Side-chain choices in a nanobody against a bacterial DUF503 domain-containing protein

The starting design is a 121-residue nanobody that lays the end of its CDR3 loop along a strand of the target, a bacterial DUF503 domain-containing protein. Nothing here is measured: every structure and outcome is a prediction.

Target: MKYCVGVLRVTLHLPHSHSLKERRSAVSSAKERLKSKFNLSIFEEPTESWQICNLAIACVGESETRVDQALRNSLNELEKDDRLSVLSPSVEYYV

Starting design: QVQLVESGGGLVQPGGSLRLSCAASGIILSDYDVGWYRQAPGKQRELVARSKTDGSTEYADSVKGRFTISRDNDKSTVYLQMNSLKPEDTAVYYCNIERYDDDSGLTVSSWGQGTQVTVSS

Numbering is sequential along each chain. Binder T107, S109 and framework W111 form backbone hydrogen bonds with target P89, V91, Y93 and V95, much as neighboring strands pair in a sheet. Binder L106 and V108 add hydrophobic packing, while D101 and S104 reach R72 on a target helix. The nanobody's N-terminus rests against target E64 and V95. Each variant is made from the best design so far, called the parent sequence.

Consider T107W+S109A. Binder T107 pairs with target P89 and V91 and touches S90, while binder S109 pairs with target V91 and Y93. Predicted binding worsens greatly, and no reliable pose emerges. Losing threonine, which favors strands, may weaken the pairing, but either substitution could be responsible.

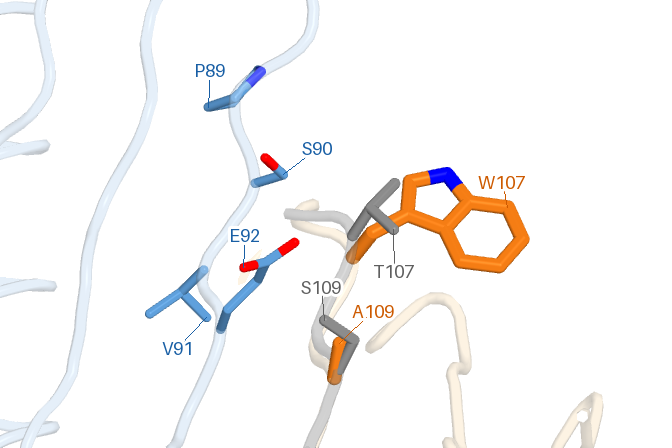
T107W+S109A on the parent's pose, with old side chains gray, new ones orange and target P89, S90, V91 and E92 blue. Only one of the repeated predictions is pictured each time, with dashes for its possible hydrogen bonds; a bond that most other predictions lack is treated as absent in the text.

Let's talk about L106A+V108N. Binder L106 lies against target R72, L75, P89 and S90, and binder V108 against target V91 and Y93. The pair badly hurts predicted binding, leaving the pose uncertain. Shrinking one side chain and making the other polar probably strips away hydrophobic packing.

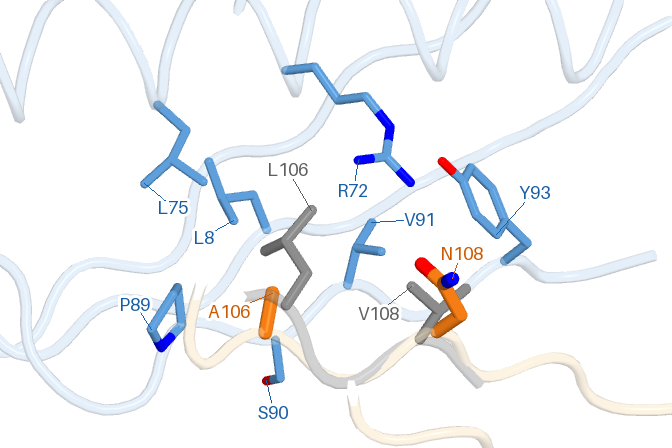
L106A+V108N on the parent's pose, near target L75, P89, V91 and Y93.

L106D+T107Y replaces that same leucine and the strand-pairing threonine beside it. Following these substitutions, the modelled complex is far less stable, with no dependable pose. Burying a charge near target L75 is plausibly costly, although the tyrosine may contribute.

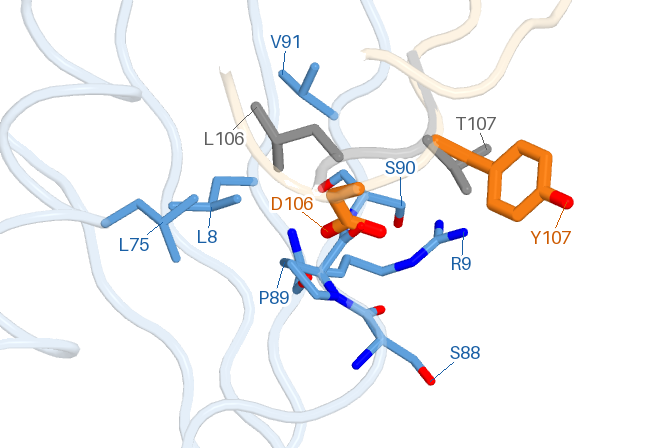
L106D+T107Y on the parent's pose, near target L75, P89, S90 and V91.

S109Y changes only the serine paired with target V91 and Y93. Following it, predicted binding is sharply reduced, and the nanobody cannot be placed reliably. Tyrosine offers the same backbone groups, so the likely difficulty is accommodating its ring beside the paired strands.

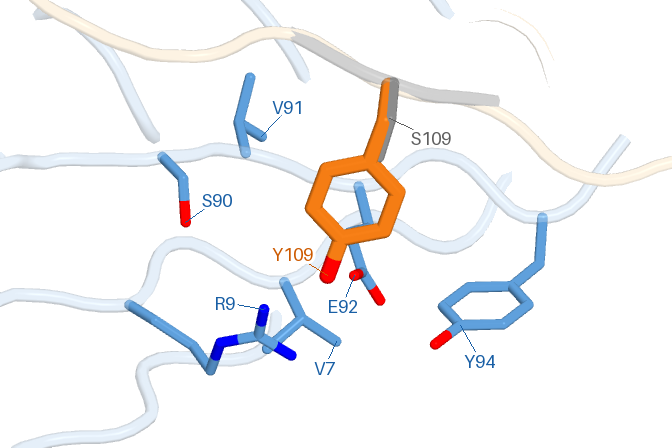
S109Y on the parent's pose, near target S90, E92 and Y94.

V108I+S109Y combines that substitution with a slight enlargement of the valine touching target V91 and Y93. Grafting both onto the parent sequence greatly loosens its predicted grip and yields no convincing pose. S109Y is damaging enough alone, so we learn little about isoleucine.

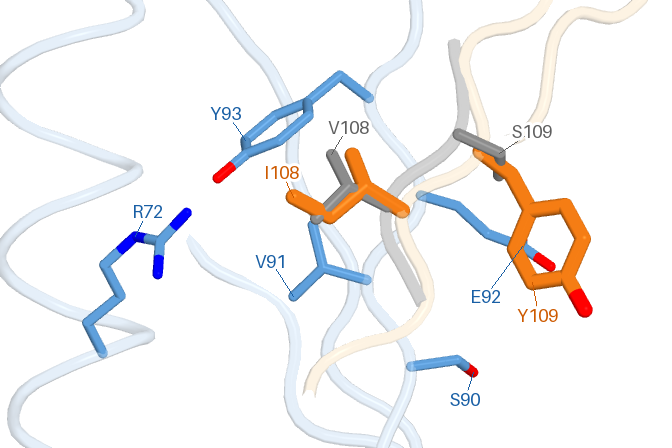
V108I+S109Y near target R72, V91, E92 and Y93.

S109W puts a still larger ring in place of the serine opposite target V91 and Y93. Against the target, this variant is predicted to perform far worse than the parent sequence. Its pose is unresolved, which again suggests that position 109 tolerates bulk poorly.

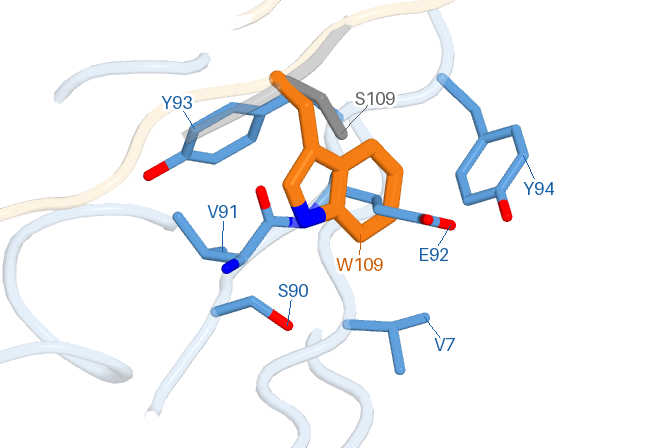
S109W on the parent's pose, near target S90, E92 and Y94.

Consider S104G+L106N, which removes the serine's hydrogen bond to target R72 and replaces the leucine lying on target L75 and P89. Computed binding worsens markedly, with no clear pose. A more flexible loop, lost hydrophobic contact or both could explain it.

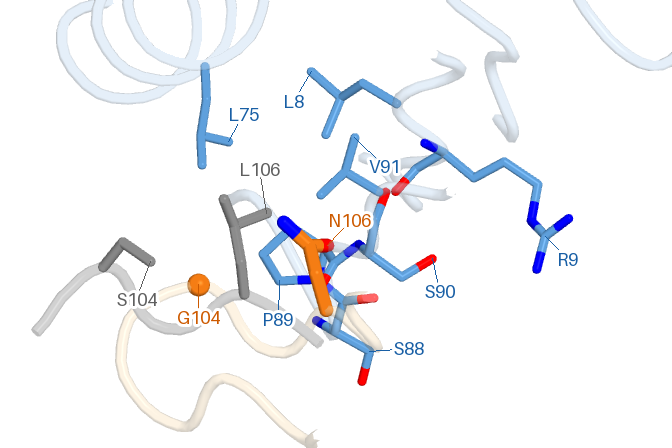
S104G+L106N on the parent's pose, near target L75, P89 and V91.

Let's talk about V108F+S110R. Binder V108 covers target V91 and Y93, whereas binder S110 only grazes target Y93 and V95. The pair severely hurts predicted binding. No trustworthy pose is available to show whether the nonpolar ring or the long, charged arginine is the obstacle.

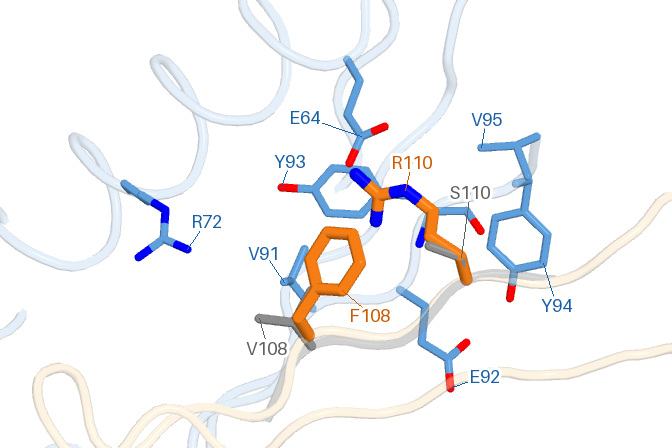
V108F+S110R on the parent's pose, near target E64, V91, Y93 and V95.

V108Y+S110M replaces the same two residues flanking target Y93. Following these substitutions, the modelled complex is more stable, and the variant becomes the parent sequence. Binder Y108 keeps the packing against target V91 and Y93 and adds hydrogen bonds to target D68 and R72, while binder M110 settles on target Y93. Elsewhere, binder S109 gains contact with target E92, and binder L106 loses contact with target R72. Tyrosine seems suited to a hydrophobic patch with a charged rim, and methionine offers flexible nonpolar surface, but neither can be credited alone.

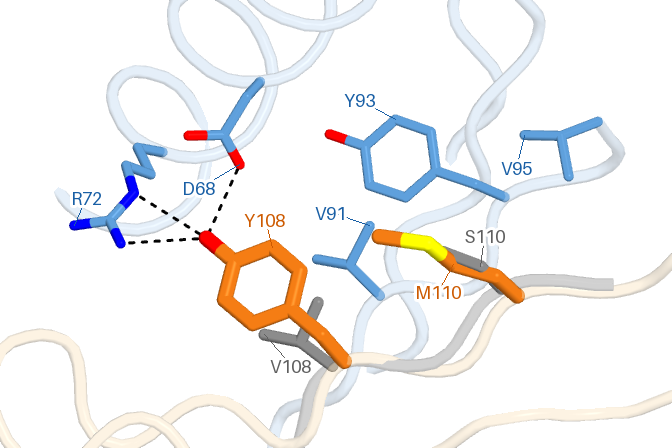
V108Y+S110M near target D68, R72, V91, Y93 and V95.

T53I+S104A alters a CDR2 threonine with no lasting target contact and the serine that hydrogen-bonds to target R72. Following the pair, predicted binding is greatly reduced, and the pose becomes uncertain. The lost serine hydroxyl is the more obvious suspect, though this variant does not isolate it.

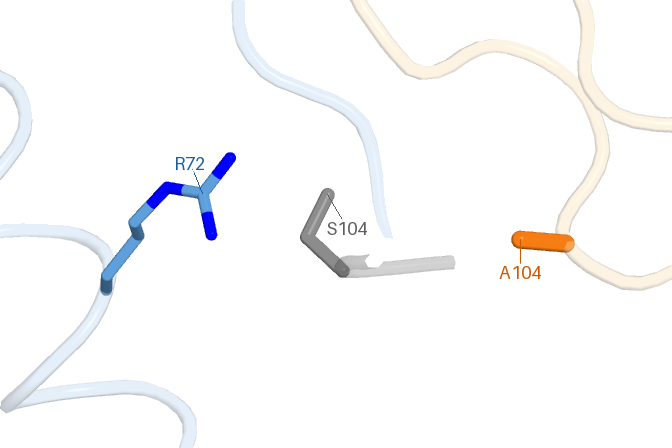
S104A on the parent's pose, near target R72.

L106M+T107Y replaces the leucine now touching target L75, P89, S90 and V91, and the threonine paired with target V91. Grafting both onto the parent sequence loosens its predicted grip. Binder M106 keeps the same partners, and binder Y107 pairs with target P89 and V91 and touches S90. However, binder Y108 loses its hydrogen bond and packing with target D68, so the substitutions may act by displacing a neighbor.

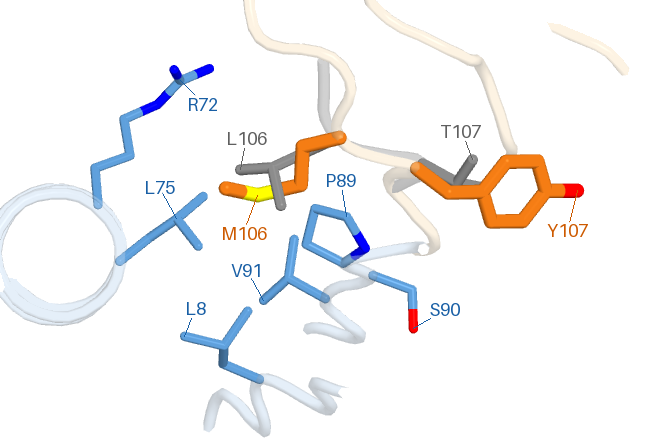
L106M+T107Y near target L75, P89, S90 and V91.

D101E+D102P lengthens the acid that forms a salt bridge with target R72 and replaces an adjacent aspartate that has no steady target contact. Against the target, this variant is predicted to perform far better, and it becomes the parent sequence. Binder E101 retains the salt bridge, and binder Y108 gains a hydrogen bond to target E64. Meanwhile, binder V2 loses its backbone hydrogen bond to that glutamate, and binder L4 and L106 stop packing against target V95 and L75, respectively. These contacts hardly explain so large a gain. Glutamate may reach the arginine more comfortably, or proline may stiffen the loop in a useful shape.

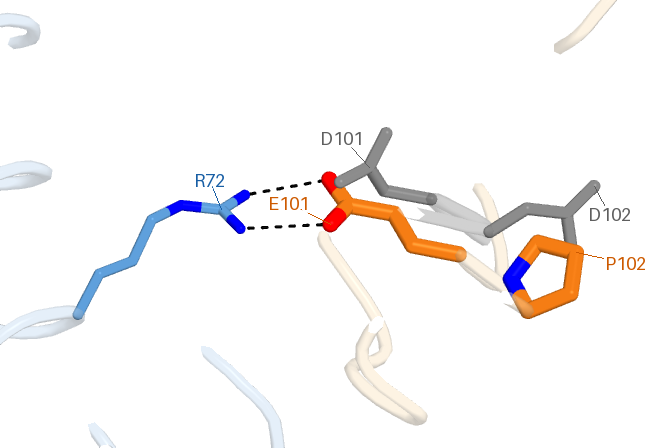
D101E+D102P near target R72.

Consider E98K+S104A. Binder E98, in CDR3, has no persistent target contact, and binder S104 now only brushes target R72 and E79. Predicted binding worsens greatly, without a reliable pose. The alanine is shared with an earlier poor variant, which makes it the likelier cause.

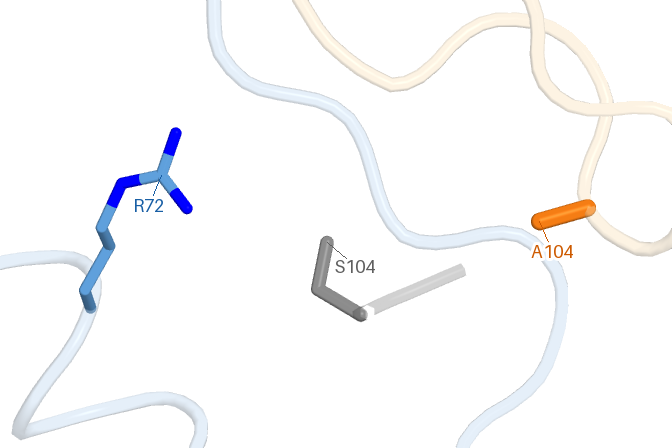
The S104A substitution on the parent's pose, beside target R72.

Let's talk about S104A alone, which removes only the hydroxyl of the serine near target R72 and E79. It badly hurts predicted binding and leaves no settled pose, so it could account for both earlier losses involving it. Such light contact does not explain the effect; perhaps serine helps shape the loop.

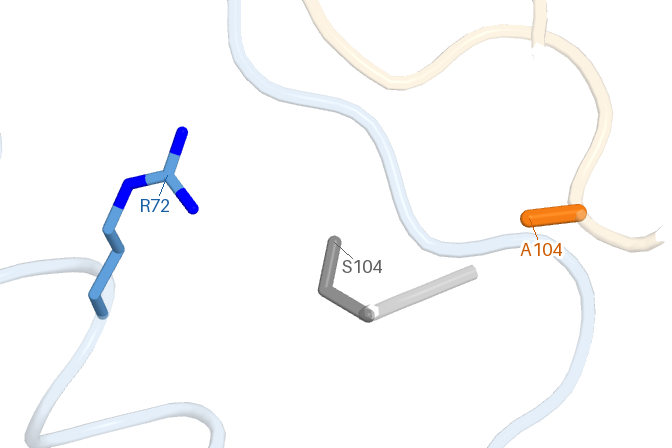
S104A alone on the parent's pose, beside target R72.

E98K alone reverses the charge of a residue with no steady partner on the target. Following it, the modelled complex is more stable, and the substitution joins the parent sequence. Binder K98 also makes no lasting target contact, but binder W111 regains packing against target E92. The benefit is presumably indirect, through loop shape or reduced repulsion from a site rich in acidic residues.

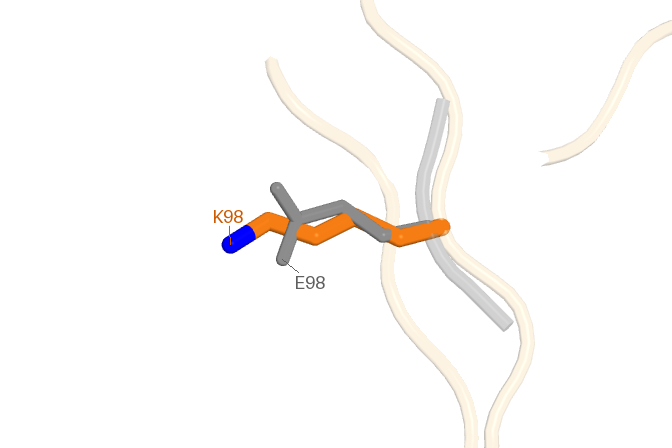
E98K, with no target residue close enough to be drawn.

E101D+S109F shortens the acid bridging to target R72 and replaces the serine that pairs with target V91 and Y93 and touches E92. Following these substitutions, predicted binding is sharply reduced. The salt bridge and backbone pairing survive, and binder F109 lies against target S90 and E92. Nearby contacts shift: binder T107 leaves target S90, binder L106 trades target R72 for L75, and binder Y108 switches its hydrogen bond from target E64 to D68. Another ring at 109 may be disturbing the fit, though the shorter acid could also matter.

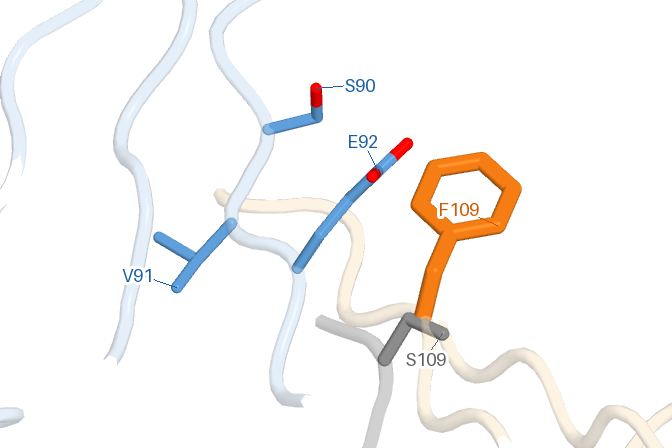
S109F near target S90, V91 and E92.

The best design overall carries E98K+D101E+D102P+V108Y+S110M. It has a confidently modelled interface and is predicted to bind far better than the starting design.

Final design: QVQLVESGGGLVQPGGSLRLSCAASGIILSDYDVGWYRQAPGKQRELVARSKTDGSTEYADSVKGRFTISRDNDKSTVYLQMNSLKPEDTAVYYCNIKRYEPDSGLTYSMWGQGTQVTVSS

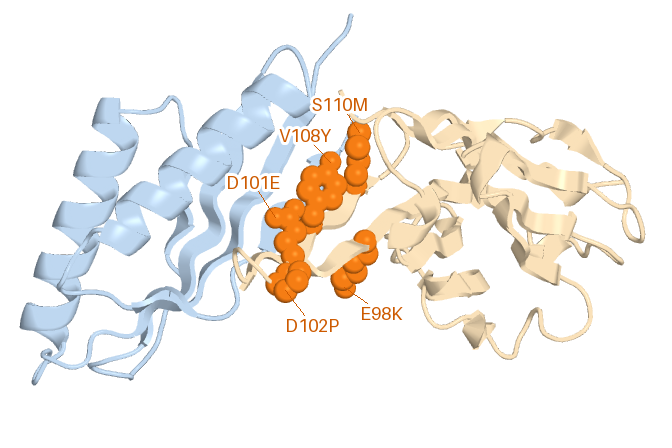
The final complex, with the target pale blue, the binder pale orange and side chains that differ from the start as orange spheres.

For this target, the predictions favor a binder whose residues 107, 109 and 111 pair through their backbones with target P89, V91 and Y93. Around that strand, they favor leucine at binder 106 against target P89 and V91, tyrosine at 108 to combine packing with hydrogen bonding, and methionine at 110 against target E64 and Y93. Binder W111, never varied, covers target E92 and Y94. Earlier in the binder's loop, they favor glutamate at 101 facing target R72 together with proline at 102, lysine at 98 and a retained serine at 104. They most clearly disfavor aromatic residues at binder 109 and alanine at 104. Small or polar residues at 106 and large rings at 107 also look unfavorable, though these appear only alongside other substitutions.